Mutational analysis of a minibinder against a Bacillota NUDIX domain-containing protein

Target, a NUDIX domain-containing protein from Bacillota: MIKAIIIRNEKILLGKRNGTYQGKWCIPCGYVEWGEDVYDAVKRELLEETGLIIEPLDVYTVLSNFHNEEQHTVGIWFMAKEGGGELLVGDDLKEVRFFSFDDLPELAFPTDRVVLKRLKEDKLIC

Starting minibinder, 63 residues: SDEELVAEFRRLLKEALKNGSLELAREANEVRKEFVKRNGAGSPQSKRMKREFRRAIIRVLRQ

Backbone model:
Amino acid sequence: MIKAIIIRNEKILLGKRNGTYQGKWCIPCGYVEWGEDVYDAVKRELLEETGLIIEPLDVYTVLSNFHNEEQHTVGIWFMAKEGGGELLVGDDLKEVRFFSFDDLPELAFPTDRVVLKRLKEDKLIC
Amino acid sequence: SDEELVAEFRRLLKEALKNGSLELAREANEVRKEFVKRNGAGSPQSKRMKREFRRAIIRVLRQ
């Protein structure tokens, strides 16, 4: 599972989920398609689900996701920067919005909370 | 109409591939989202358009 960290004015882009974990928020994420390069997957997923055209940067962290007993995954969180596009939710999200750490909504995934706390500690979000 | 939305979506995807343009792919997705709004994400045509969109982006990015 790939995930993209987009920061604007010390706030992070989150998406409100439609379907699984409906109503809870996550760092925008998706799966790599067959034969797809991981950096291209990050670009594609952000365009599909948020409308943003982004440039992936370095991997911020890698964590194991054990929250779903039926499916354990490896999460890869990329730092990324905006290069274009306008916010337009995809089919899997109801809403996309930037949040400060102090105003975080209810999160869908415990590993996203770990990453957000780390971003705060690193002074990348307020 | 629905038929016009599908035609415009496919035209924009063809242009996105021809020009290597994520901006044109994004425009195509705006048209697809309007179709999905009218017809639901689960309709057979909505599912086809989503697959077409995903494949087109992968091809654009490989160029």

The target site included a helical stretch carrying D40, K43, R44, L47 and E48, the strand residue I53, and loops spanning E33 to E36 and G85 to D92. Helix 3 of the starting binder laid F53, I57, I58 and L61 against the helical stretch, while binder helix 2 reached from target I53 to target D91. All structures and outcomes described here were computed from models of the interface, and none was measured. Each mutant was made from the best design so far, the incumbent, and compared with it.

Mutant 1. The affinity of I57V+R59A was predicted to stay about level with that of the incumbent. Valine at binder position 57, in helix 3, is one carbon smaller than isoleucine but still rested against target R44 and L47. Position 59 made no lasting contact as either arginine or alanine. Binder R54 lost its packing against target E33 at no evident net cost. Neither mutation was carried forward.

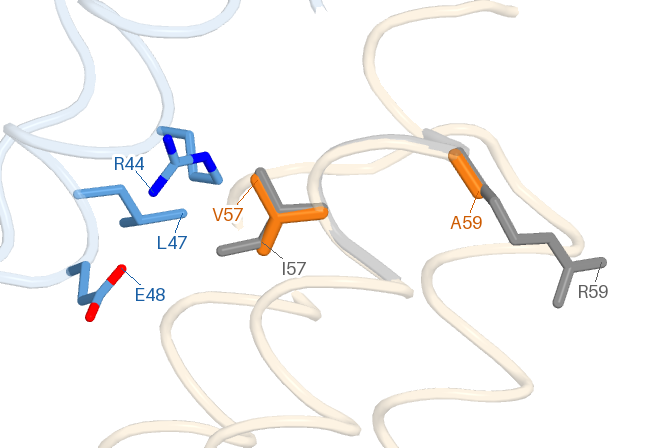
I57V+R59A near target R44, L47 and E48, with old side chains in gray, new ones in orange and target residues in blue. Here and below, any dashes link polar atoms that lie close in one sampled model; the discussion ignores those that don't recur across predictions.

Mutant 2. R26Y, set against the incumbent, was modelled as a far weaker binder. Binder R26, in helix 2, had lain against target L47 and G85, whereas the mutant could not be placed reliably on the target. The large, rigid phenol group may have fitted poorly between the target's helix and loop, where a flexible arginine could adapt. The starting design was retained.

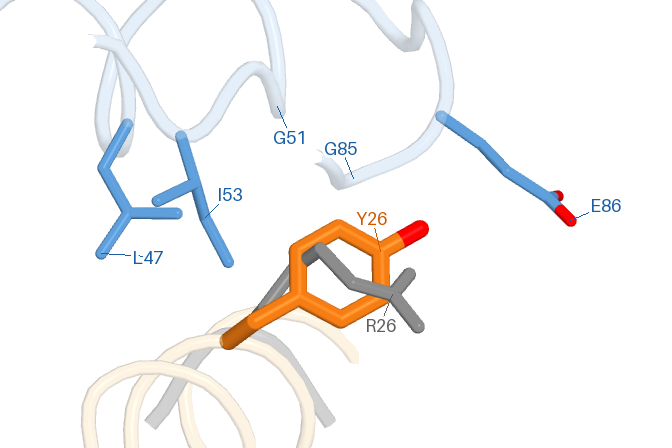
R26Y with target L47, G51, I53, G85 and E86.

Mutant 3. F53D+R62E pushed predicted binding sharply downward. In binder helix 3, F53 had packed against target E48, and R62 had donated a hydrogen bond to the backbone of target G35. No dependable complex emerged for the mutant. Aspartate would put a negative charge beside target E48, and glutamate cannot replace arginine as a donor, so either mutation could have been responsible. Both were discarded.

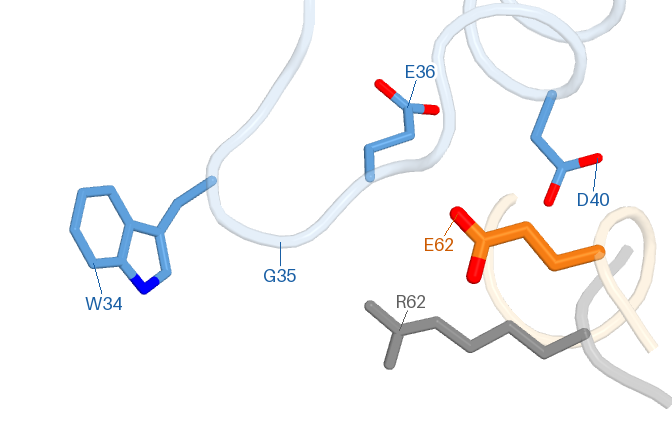
R62E with target W34, G35, E36 and D40, the mutant overlaid on the earlier design's pose.

Mutant 4. Taken as a pair, E23D+R32I appeared to disfavor binding strongly in the models. In binder helix 2, E23 had touched target I53 and hydrogen-bonded to the backbone of target G85, while R32 had formed a salt bridge with target D91. The mutant's position on the target was uncertain. Aspartate may have been too short to reach the backbone, and isoleucine cannot form a salt bridge, but this mutant did not separate the two effects. Neither mutation was kept.

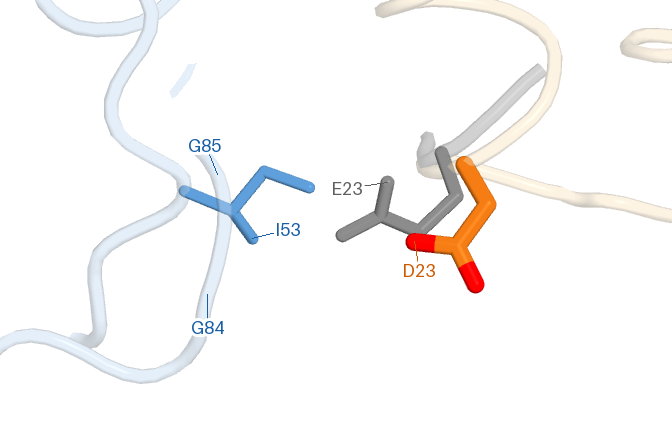
E23D with target I53, G84 and G85, the mutant overlaid on the earlier design's pose.

Mutant 5. The affinity of R54K was predicted to rise above that of the incumbent. Binder R54, in helix 3, had formed salt bridges with target E33 and E48 while lying near the like-charged target R44. Lysine kept the packing and salt bridge with E33, lost the bridge to E48 and remained near R44. Binder E30 also came close to another acid, target E86. These contacts did not explain the gain, although the smaller charged group may have been easier to accommodate. R54K became the incumbent.

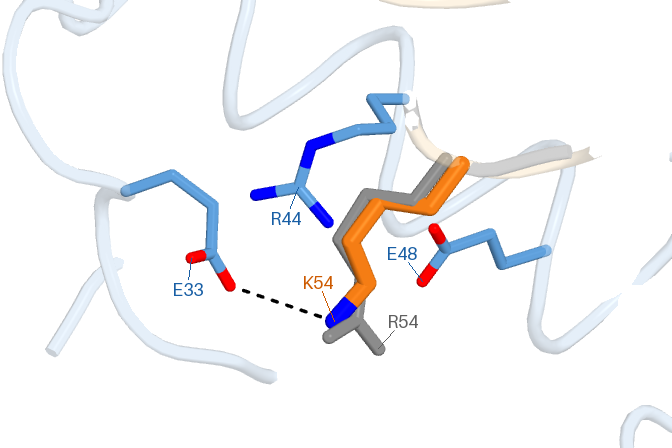
R54K with target E33, R44 and E48.

Mutant 6. E30K, compared with the incumbent, was computed to be a roughly equivalent binder. Binder E30, in helix 2, had rested on target L88, close to target E86. Lysine removed the pairing of negative charges but only grazed L88, and binder F53 lost a contact with target L47. Any electrostatic relief may have been offset by the looser packing. The incumbent was unchanged.

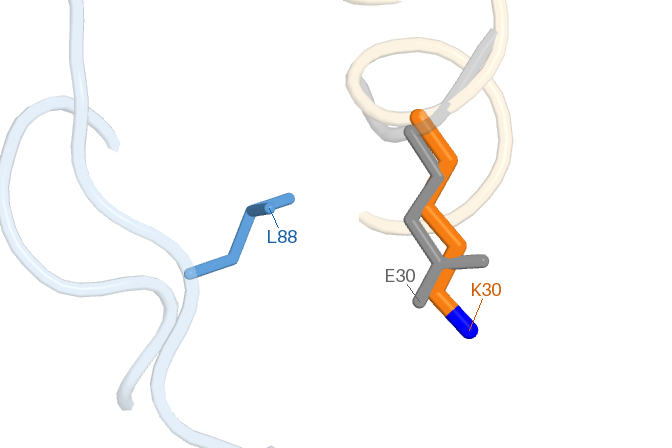
E30K beside target L88.

Mutant 7. R32V drove predicted binding steeply downward. The mutation removed the salt bridge from binder helix 2 to target D91, and no well-defined binding mode remained. Valine is short, uncharged and less suited to a helix than arginine. Because it was the only change, the result suggested that the long, positive side chain at position 32 was an important anchor, whose loss might also account for mutant 4. R32 was retained.

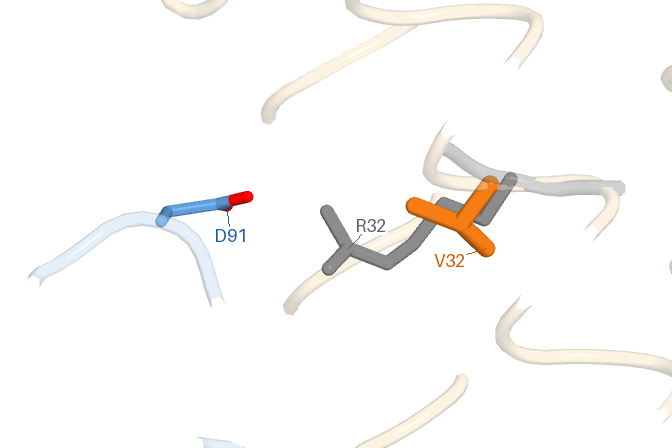
R32V beside target D91, the mutant overlaid on the earlier design's pose.

Mutant 8. Taken on its own, I57Y appeared to disfavor modelled binding heavily. Binder I57 had sat against target R44 and L47, where helix 3 met the target's helical stretch, and the tyrosine mutant had no reliable placement. Since valine had been tolerated in mutant 1, the likely inference was that this position had room for a compact aliphatic side chain but not a bulky ring. The mutation was dropped.

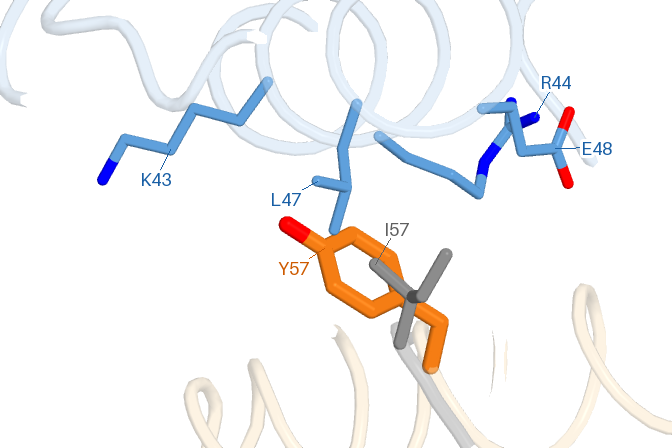
I57Y with target K43, R44, L47 and E48.

Mutant 9. The affinity of R32P was predicted to sink far below that of the incumbent. The arginine that paired with target D91 was again missing, and the complex could not be modelled with confidence. Proline also lacks a backbone amide hydrogen and may have distorted binder helix 2, although the valine result suggested that losing arginine was damaging enough. The incumbent stood.

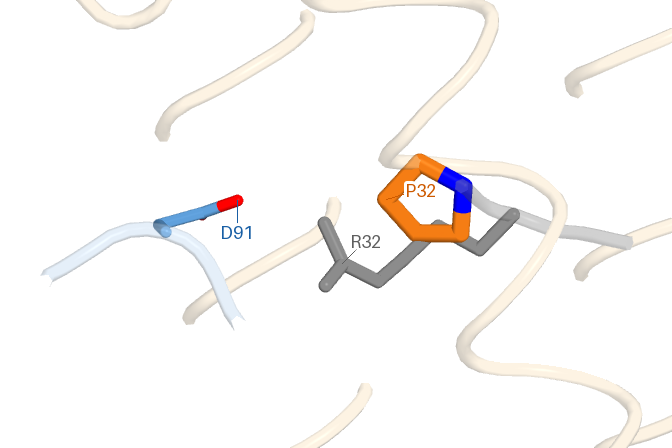
R32P beside target D91.

Mutant 10. K50A, set against the incumbent, was expected to bind about equally well. Binder K50, in helix 3, had packed against target D91 and formed salt bridges with both D91 and D92, whereas alanine made only marginal contact with D91. Exposed salt bridges often contribute little, because water solvates the separated charges well. Binder K50 thus seemed dispensable, unlike R32, although both reached the same aspartate. The mutation was not adopted.

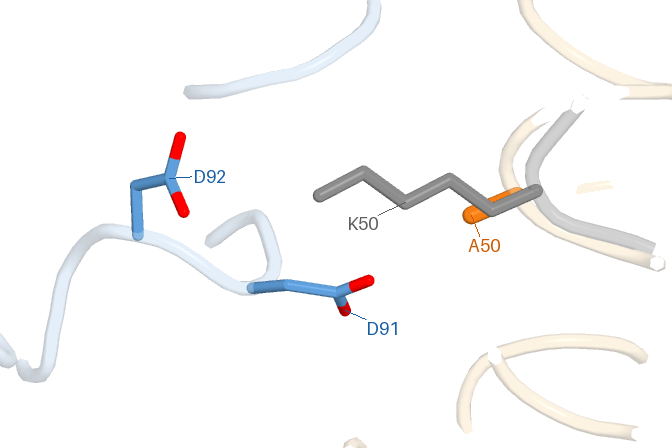
K50A with target D91 and D92.

Mutant 11. E30A+L61G sent computed binding far lower. Binder E30 had contacted target L88, and binder L61, near the end of helix 3, had nestled among target D40, K43 and R44. The mutant found no convincing position on the target. Glycine removes the side chain and tends to loosen helices, and position 30 had already tolerated lysine, so L61G was the likelier cause, though it was not isolated. Both mutations were set aside.

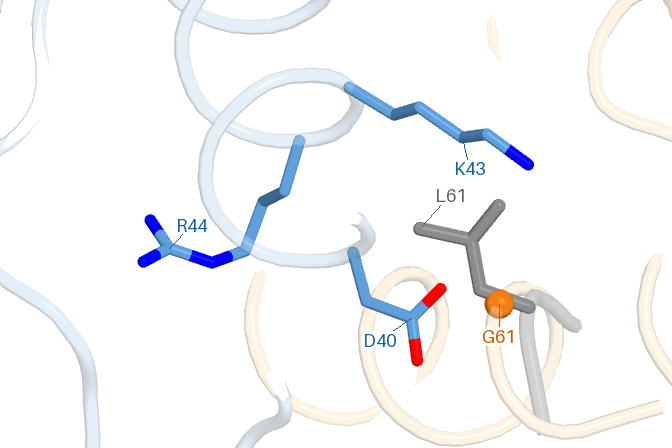
L61G with target D40, K43 and R44.

Mutant 12. Taken together, L22A+R26M appeared strongly unfavorable to predicted binding. In binder helix 2, L22 had covered target L47 and I53, and R26 had leaned on target L47 and G85. No trustworthy contacts could be read for the mutant. Alanine would cover less of this hydrophobic patch, and methionine offers no side-chain hydrogen-bond donor to the nearby loop, but the share of each was unresolved. Neither was carried forward.

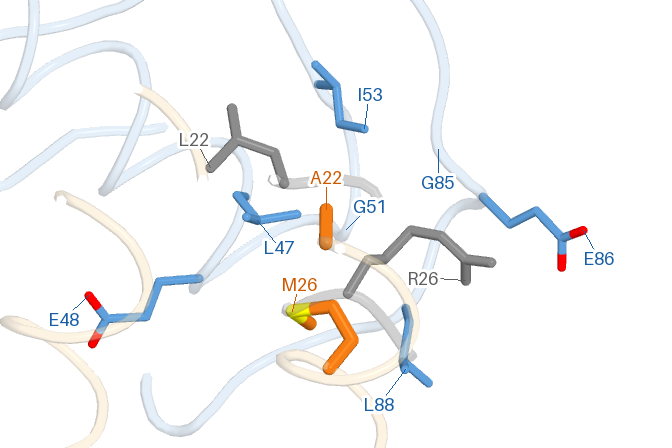
L22A+R26M with target L47, E48, G51, I53, G85, E86 and L88.

Mutant 13. The modelled affinity of L61S fell far below that of the incumbent. Leucine had packed against target D40, K43 and R44, and with serine the binding mode was unresolved. Lysine and arginine have long hydrocarbon stems beneath their charges, which probably suited leucine better than a small polar residue. This single mutation supported the interpretation of mutant 11, and L61 was kept.

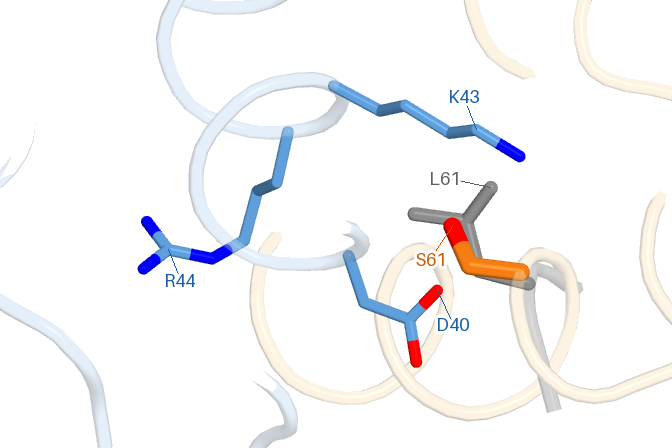
L61S with target D40, K43 and R44.

Mutant 14. K33I+K54F, relative to the incumbent, was predicted to be a much weaker binder. Binder K33, in helix 2, had engaged a target loop through packing with L88, a hydrogen bond to the V89 backbone and a salt bridge with D91. Binder K54 had paired with target E33. The mutant yielded no credible arrangement of the two chains. Both mutations put nonpolar groups where lysines had met acidic partners, and either might have caused the loss. Both lysines were retained.

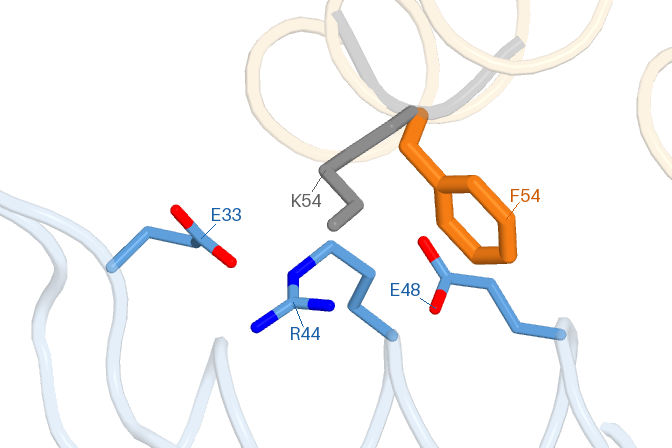
K54F with target E33, R44 and E48, the mutant overlaid on the earlier design's pose.

Mutant 15. R26H pushed predicted binding upward. Where arginine had lain against target L47 and G85, histidine contacted target L47, G51 and E86 and hydrogen-bonded to the backbones of the latter two. Binder E23 regained the hydrogen bond to target G85 seen in the starting design, and binder N29 came to rest on target L88. The imidazole ring, smaller than tyrosine's and more polar than methionine, probably had the size and geometry to link the two target loops. R26H joined R54K in the new incumbent.

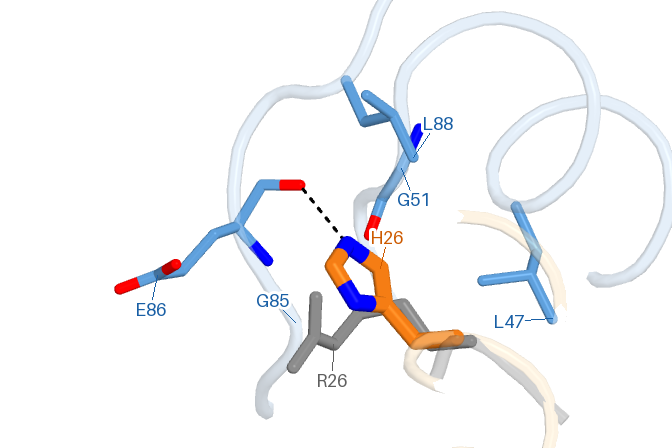
R26H with target L47, G51, G85, E86 and L88.

Mutant 16. Taken as a pair, N29L+I58M appeared to favor binding in the models. In binder helix 2, N29 had touched target L88, whereas leucine packed against target L47. In helix 3, I58 had contacted target R44, and the longer, more flexible methionine also reached target E33 and E36. Binder H26 gained contact with target G85. Meanwhile, binder L22 lost contact with target L47, and target D91 lost its salt bridge with binder K33 and its packing with binder K50. The new packing presumably outweighed these losses, but neither mutation could be credited alone. Both were carried forward.

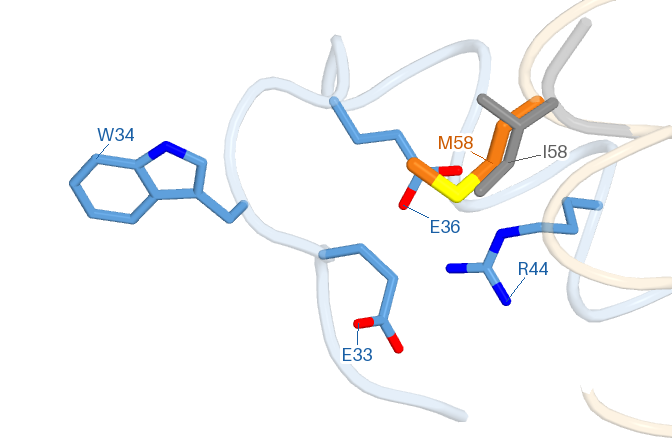
I58M with target E33, W34, E36 and R44.

The best design overall was R26H+N29L+K54-bearing I58M, that is, the starting design with R26H+N29L+R54K+I58M. Its interface was modelled with confidence, and it was predicted to bind far better than the starting design.

Final sequence: SDEELVAEFRRLLKEALKNGSLELAHEALEVRKEFVKRNGAGSPQSKRMKREFKRAIMRVLRQ

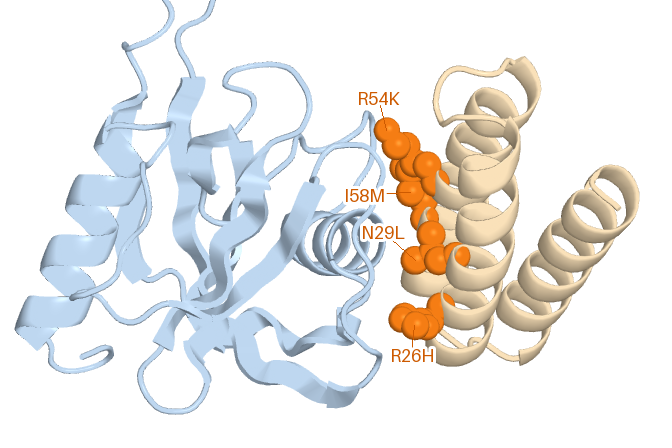
The whole final complex, with the target in pale blue, the binder in pale orange and the side chains that differ from the start as orange spheres.

Overall, the predictions favored nonpolar packing along the target's helical stretch, with polar anchors to the surrounding loops. In binder helix 3, this meant a compact aliphatic residue at position 57 against target R44 and L47, leucine at 61 against target D40, K43 and R44, and lysine in preference to arginine at 54 beside target E33. In binder helix 2, it meant histidine at 26, bonded to the backbones of target G51 and E86, and arginine at 32, paired with target D91. Binder L29 and M58 were favored as a pair, while positions 30, 50 and 59 tolerated change. The predictions argued against tyrosine at binder position 26 or 57, a very small residue at 61, and loss of the arginine at 32. They also gave reason to preserve binder L22, E23, K33, F53 and R62, although that evidence came only from double mutants.